Designing an antibody Fv against the PUA-like domain protein of rRNA methyltransferase F

The target is an rRNA small subunit methyltransferase F RNA-binding PUA-like domain-containing protein: MMTEKTRKALEYIEKRFGIGKEVFDGYVIIDNGDIWITTPEAAQLKLKAWKRKGIRLARVFKKGIKMTTAAMQIFSRYAVRNVVQLPDVASVKDFLAGRDIAIHNLEGIEEGQVIVKYGSDILGSALYRNGKLKNQIPKGRRIEI

The starting binder is an antibody Fv: VH: QVQLQESGPGLVKPSETLSLTCTVSGFSISDYSWHWVRQAPGKGLEWLGVIDDEGKTNYNTPFTSRLTISVDTSKNQFSLKLSSVTAADTAVYYCARSEFFVLDHWGQGTLVTVSS VL: EIVLTQSPDFQSVTPKEKVTITCRASQSVYNVLHWYQQKPDQSPKLLIWHASTLASGIPSRFSGSGSGTDFTLTINSLEAEDAATYYCQQAYSSPITFGQGTKLEIK

Backbone model:
């Protein structure tokens, strides 16, 4: 039986990014503060880039839900909406350093959380508002290239 | 070797605030989730709450109005404050580390008695 | 909240016997079920995580099985040092809950 918070998180991910709920079939989803995800196999294996036993799928706030960068690294291959491709290495450097990116005329991109990519690389998430990608990379994960 | 050690007063008066600190050695506190669990004399284990690796807290329902869990990364410590205590809060209090909510390391426990 | 019910509450057993302790969840917790051992006057110690994975340093006489709602901790060839109270714990859904405990005594 799925918790109400879990149901809302999966609904948000589906509506926001087009990642269907069936993508998560075969995973175990845990509700504790935020929404966490694992597989039975992950429980017994080290995840090279992530926590050993699973990852945070979504952060749950009083007034909203955000998909995590960790989950985007795994599941963005299924995303068909609100994915922003950065145009050049200069914008990638700015983004990874935690700077906001001014971007205009993004066709089909709705205000709110977006997945930010360069080529096949998932760079993180941003808040798209008023012609800007407002960086959402935590300060401890920011990189100057 | 990871070690967890609870510290704080063993006797607390009713209506006051119970305050405990867990000192962590062997690992950075920022990399794990940290729990408080208690056990009343002769009783089972009761989960109080957790603070996760991003500092977000989640408390067991009966404690949401009285419990605060916090982290001091500079001292590699996390703490518990439980306000408005009664005799029912008399217990051994354990701190514990978790990875993905598997409580794999526990402190020794400290008895806190609530009495006038 | 997910209630975990252990059986039996108490068991007196002789050394070298096989011991089985059960834990039943009020709803599916998938495999997110852990087992702890608590010896008298000691803190709990992790035995098994995710239903069947043996924790580091735990003797191979301990094993776990089950999924969904029904779980079993097995001790093959009980030793005197295994006298303790055993708890199951689910972490599938907040709040984290423990079973009421199963006390094993030797002899």

Binder residues are marked HC (heavy chain) or LC (light chain), and unmarked residues belong to the target. Numbering is sequential along each chain. None of these binders has been made or assayed, so every structure and binding effect is a prediction.

The site consists mostly of strands and loops. V28, I30 and W36 offer a hydrophobic surface, R52, K53, R56 and R59 supply positive charge, and D34 adds a negative one.

1. The HC E99D swap, in CDR-H3, is predicted to boost affinity over the starting design. The glutamate lies against R52 and forms a salt bridge with K53. The aspartate, one methylene shorter, touches both, moves the salt bridge to R52 and hydrogen bonds to the K53 backbone. This closer fit probably outweighs the loss of V28 contact by LC Y30 and LC Y92. The variant becomes the incumbent, the best design so far, on which further swaps are made.

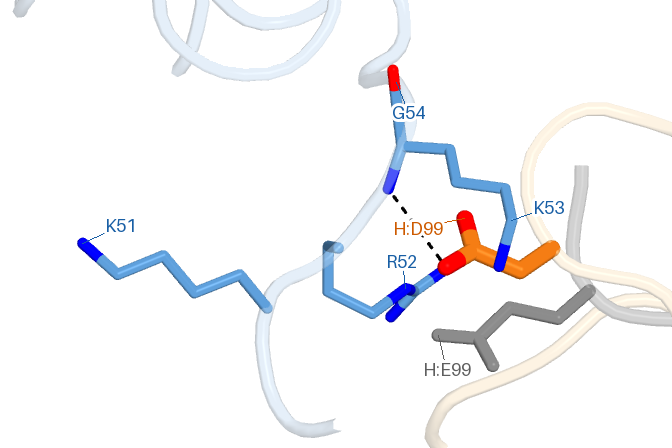
HC E99D beside target R52 and K53, with the old side chain gray, the new one orange and the target residues blue. Here and below, any dashes link polar atoms that lie close in one sampled model; the text goes by what most predictions agree on, which may be fewer bonds.

2. With HC E54W and HC V102D, binding is expected to decrease relative to the incumbent. In CDR-H2, tryptophan rests against R56 and R59 but cannot replace the glutamate's salt bridges to them. In CDR-H3, aspartate keeps the valine's contact with K53 and adds a salt bridge, while HC F101 slips off I30. Either swap could be responsible, and neither is kept.

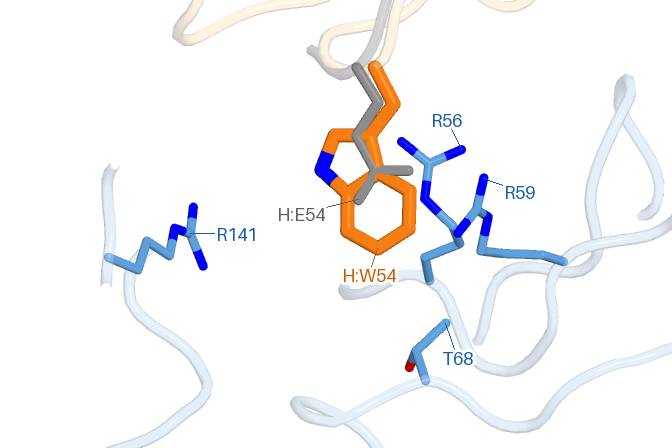
HC E54W with target R56 and R59.

3. Consider HC D52E, in CDR-H2. This variant is modelled to bind more weakly than the incumbent. Both acids pair with R56 and sit near the like charge of D34, but only aspartate also lies against W36. The extra length seems to spoil the fit without relieving the repulsion, so aspartate stays.

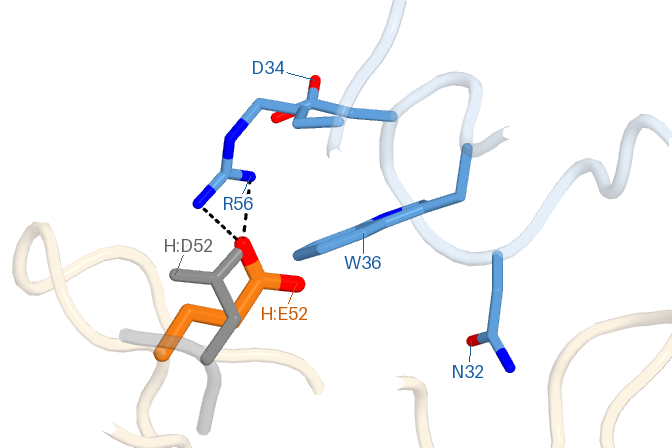
HC D52E among target D34, W36 and R56.

4. HC F101L alters CDR-H3, and predicted affinity falls sharply. The phenylalanine nestles against I30, N32 and W36. With leucine, the binder cannot be placed reliably on the target, leaving no new contacts to interpret. Hydrophobicity alone appears insufficient where a broad, flat ring fits, and phenylalanine is retained.

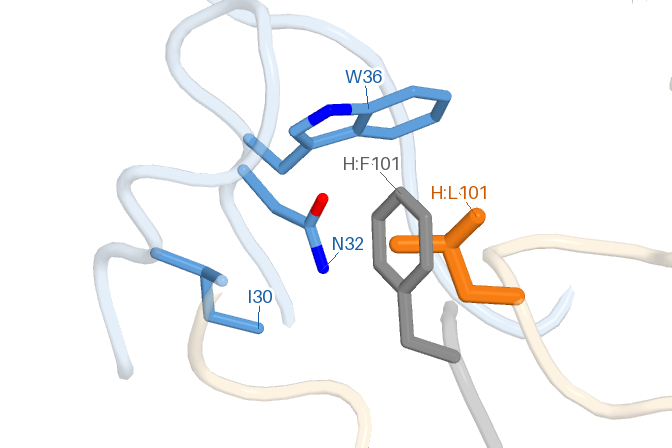
HC F101L with target I30, N32 and W36.

5. Computed binding by the variant with HC S33R and LC N31Y trails that of the incumbent. Both original residues, each in its chain's CDR1, only graze the target. Arginine now leans on W36, and tyrosine on V28 and P40. However, HC D52 leaves W36, HC F101 leaves I30, and HC D99 shifts its salt bridge from R52 to K53. The added bulk may disturb better contacts than it creates, and the pair is dropped.

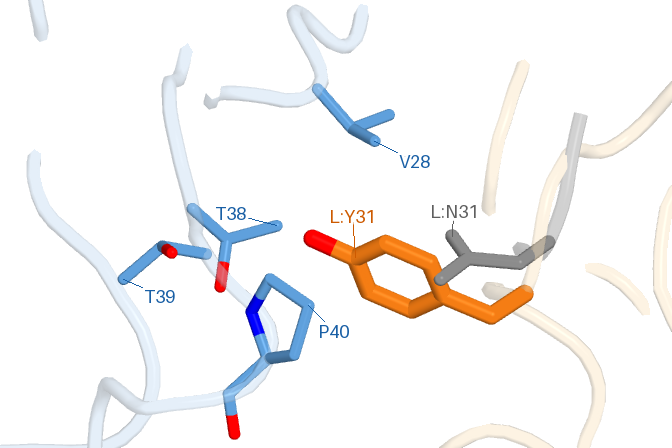
LC N31Y near target V28 and P40.

6. The HC K56L variant, built from the incumbent, is predicted to be much the weaker binder. This CDR-H2 lysine forms a salt bridge with D34 and a hydrogen bond to the V60 backbone. Leucine can do neither and simply rests on G33. The lysine stays, its charge plausibly all the more useful because HC D52 and HC E54 bring negative charge close to D34.

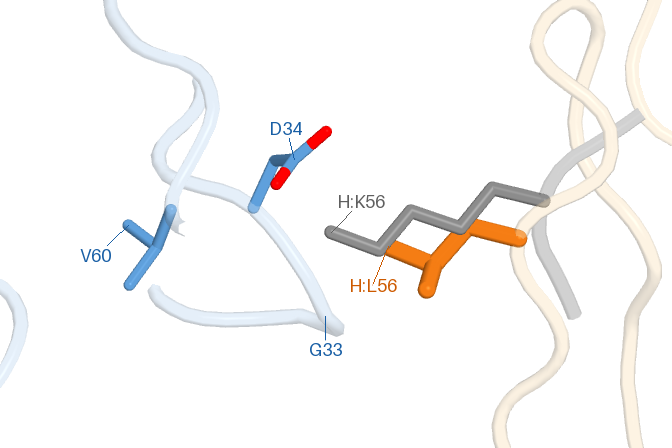
HC K56L with target G33, D34 and V60.

7. The HC D53E swap, also in CDR-H2, compromises predicted affinity. The salt bridge to R56 survives, but neighbouring HC D52 loses its contact with W36. A longer side chain may force the loop to adjust in order to reach the same partner. The incumbent stands.

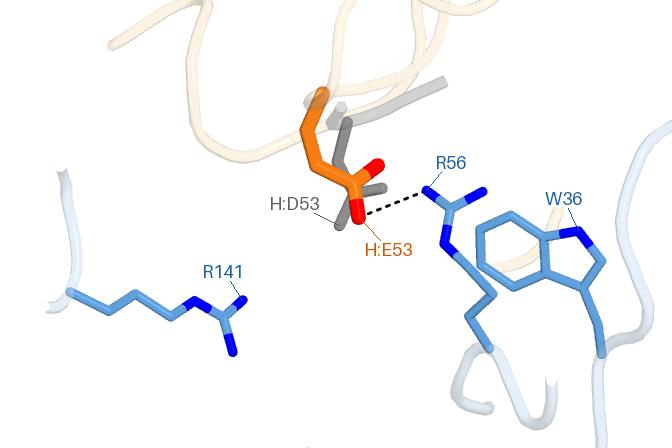
HC D53E near target W36 and R56.

8. With LC T53E, in CDR-L2, binding is expected to stay about level with the incumbent. Threonine scarcely reaches L45, whereas glutamate lies against it. A leucine offers the carboxylate no charged partner, which may be why the added contact counts for little. The swap is not carried forward.

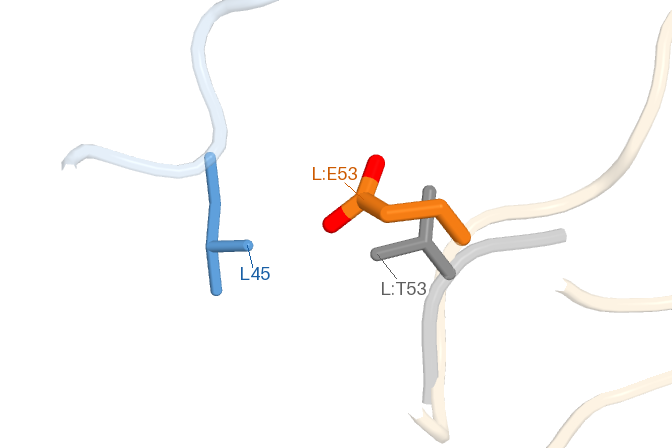
LC T53E beside target L45.

9. Consider HC K56T together with LC V32Y. This variant is predicted to bind far more weakly than the incumbent, and no dependable bound structure emerges. Threonine removes the amine that engages D34 and V60, while tyrosine puts a large ring where the CDR-L1 valine meets V28 and I30. Variant 6 suggests that losing the lysine could suffice, so the tyrosine's own effect is unknown. Both swaps are discarded.

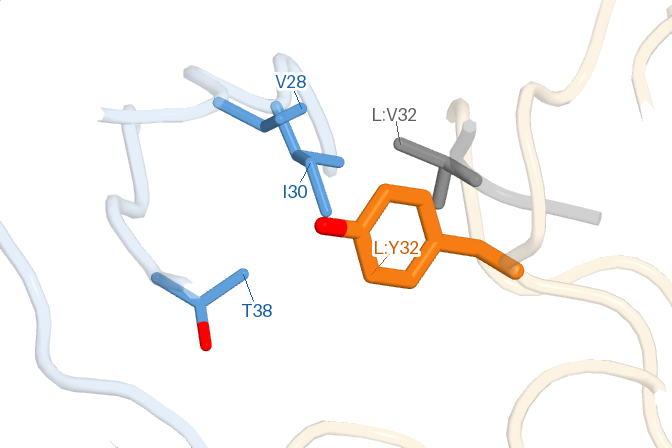
LC V32Y with target V28, I30 and T38.

10. HC V102E puts another acid into CDR-H3, and modelled affinity falls. Glutamate touches K53 as valine does and adds a salt bridge, and HC D53 gains one with R52. Yet HC Y32 comes away from R52, and HC F101 from I30. The I30 loss also accompanies aspartate here in variant 2, suggesting that an acid at this position gains its ion pair at the expense of nearby packing. Valine stays.

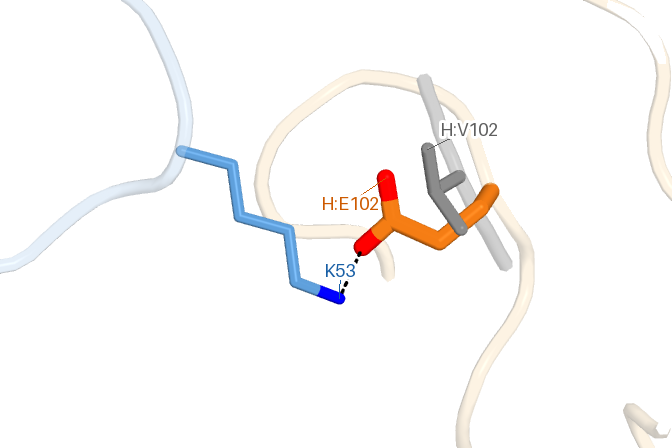
HC V102E beside target K53.

11. Predicted binding by the HC F101A variant lags far behind that of the incumbent. Alanine only brushes I30 and N32 and misses W36, all of which the ring covers. HC D52 also loses W36, and HC N58 its hydrogen bond to N32. A new salt bridge from HC D104 to K53 evidently cannot compensate. As with leucine, the likely lesson is that the ring anchors this patch, and it is kept.

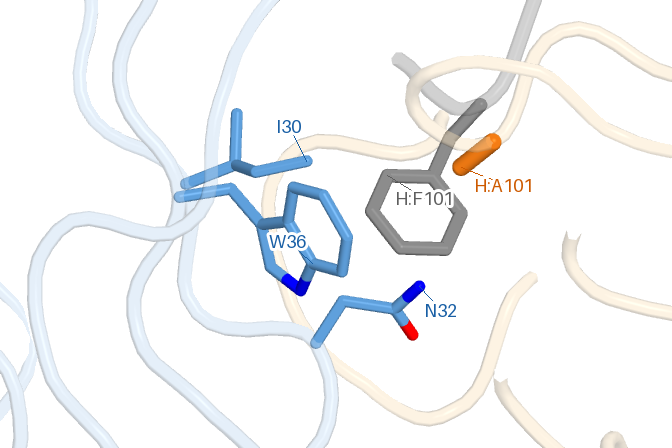
HC F101A with target I30, N32 and W36.

12. The variant adding HC F100G and LC Y92A to the incumbent is computed to be neither clearly stronger nor weaker. In CDR-H3, phenylalanine spans V28, I30, W36, I37, T38, K53 and G54, a surface that glycine hardly reaches. In CDR-L3, the alanine lacks the tyrosine's hydrogen bonds to the M1 and D31 backbones. Gains elsewhere, including HC D104 pairing with K53 and HC E54 lying against R59, may compensate, though the contacts do not fully explain the tolerance. The incumbent is unchanged.

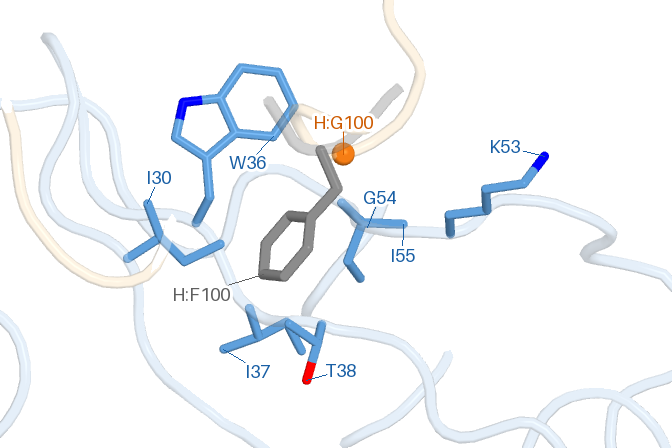
HC F100G among target I30, W36, K53 and G54.

13. The HC S33D and LC W49P swaps are predicted to compromise affinity severely. Where serine skims W36, aspartate gains a salt bridge with R56. The framework tryptophan, however, lies against L47 and K53, and proline makes no lasting contact. HC Y32 also loses R52, and HC D52 loses W36. Proline may distort the framework as well as remove surface, but the two effects cannot be separated. Neither swap is kept.

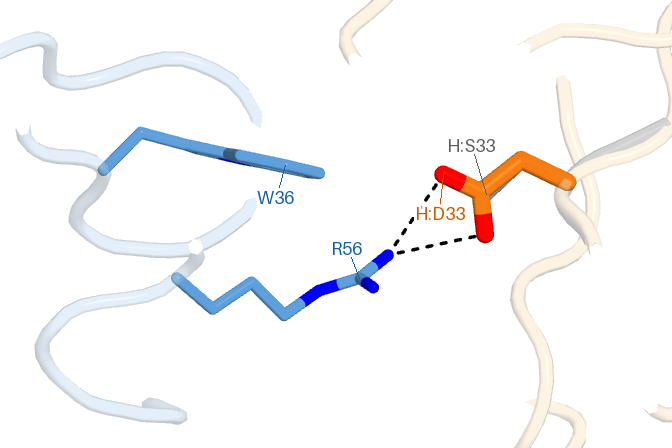
HC S33D near target W36 and R56, with the old binder laid onto the new pose.

14. With HC F100N and LC Y92I, binding is expected to increase relative to the incumbent. Asparagine gives up much of the ring's reach but stays against K53 and G54 and hydrogen bonds to the backbones of I37 and K53. Isoleucine loses the bond to M1 and preserves the backbone pairing with D31. Nearby, LC Y30 settles onto V28 and LC H50 onto T38. A small amide plausibly satisfies backbone groups that a ring only covers, although the credit belongs to the pair. This variant becomes the incumbent.

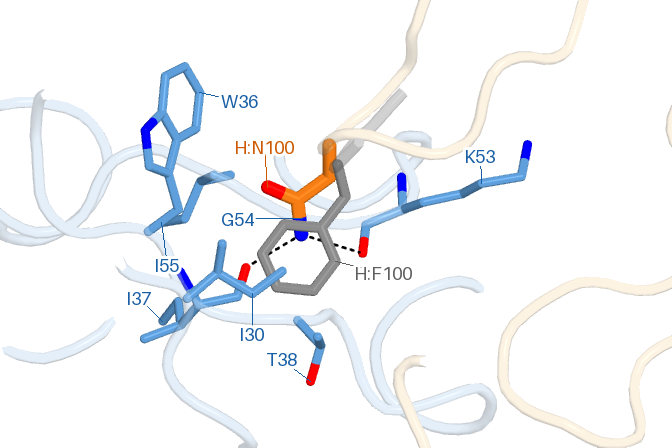
HC F100N among target I37, T38, K53 and G54.

15. Consider HC D99Q on this new background. The variant is modelled to bind much more weakly than the incumbent. Glutamine still touches R52 but loses the salt bridge and the contacts with K53, and HC D31 loses its hydrogen bond to R52. Taken with variant 1, this suggests that both negative charge and short reach matter here. Aspartate stays.

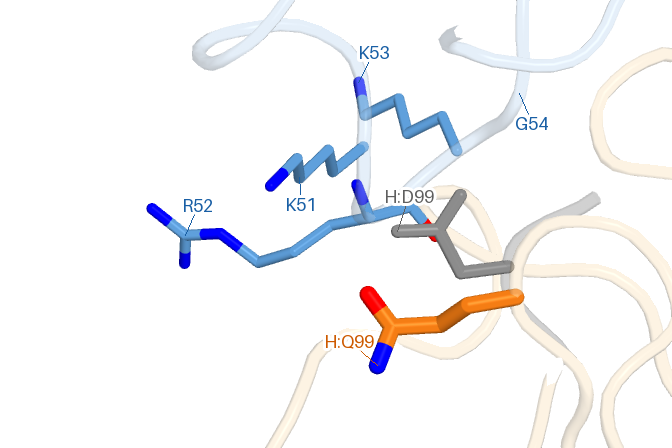
HC D99Q beside target R52 and K53.

The best predicted design overall is variant 14, carrying HC E99D, HC F100N and LC Y92I: VH: QVQLQESGPGLVKPSETLSLTCTVSGFSISDYSWHWVRQAPGKGLEWLGVIDDEGKTNYNTPFTSRLTISVDTSKNQFSLKLSSVTAADTAVYYCARSDNFVLDHWGQGTLVTVSS VL: EIVLTQSPDFQSVTPKEKVTITCRASQSVYNVLHWYQQKPDQSPKLLIWHASTLASGIPSRFSGSGSGTDFTLTINSLEAEDAATYYCQQAISSPITFGQGTKLEIK

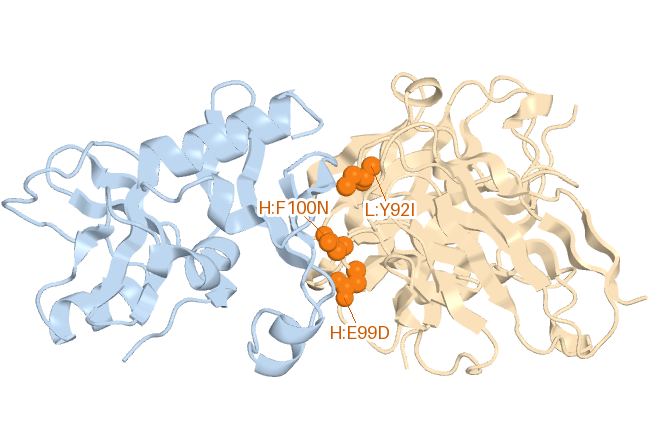
The final complex, with the target pale blue, the binder pale orange and the side chains that differ from the start as orange spheres.

Against this target, the predictions favor three anchors: phenylalanine at HC 101 over I30, N32 and W36, lysine at HC 56 facing D34, and aspartate at HC 99 beside R52 and K53. Around R56 they prefer short aspartates at HC 52 and HC 53, with HC E54 also reaching R59. Aromatic rings appear dispensable at HC 100 and LC 92, where asparagine and isoleucine together fare best.

The predictions argue against replacing the anchors, lengthening the aspartates or exchanging HC V102 for an acid. Evidence against changing HC S33, HC E54, LC N31, LC V32 or LC W49 is less certain because it comes only from paired swaps. An extra salt bridge to this basic surface is not expected to help if it displaces established packing.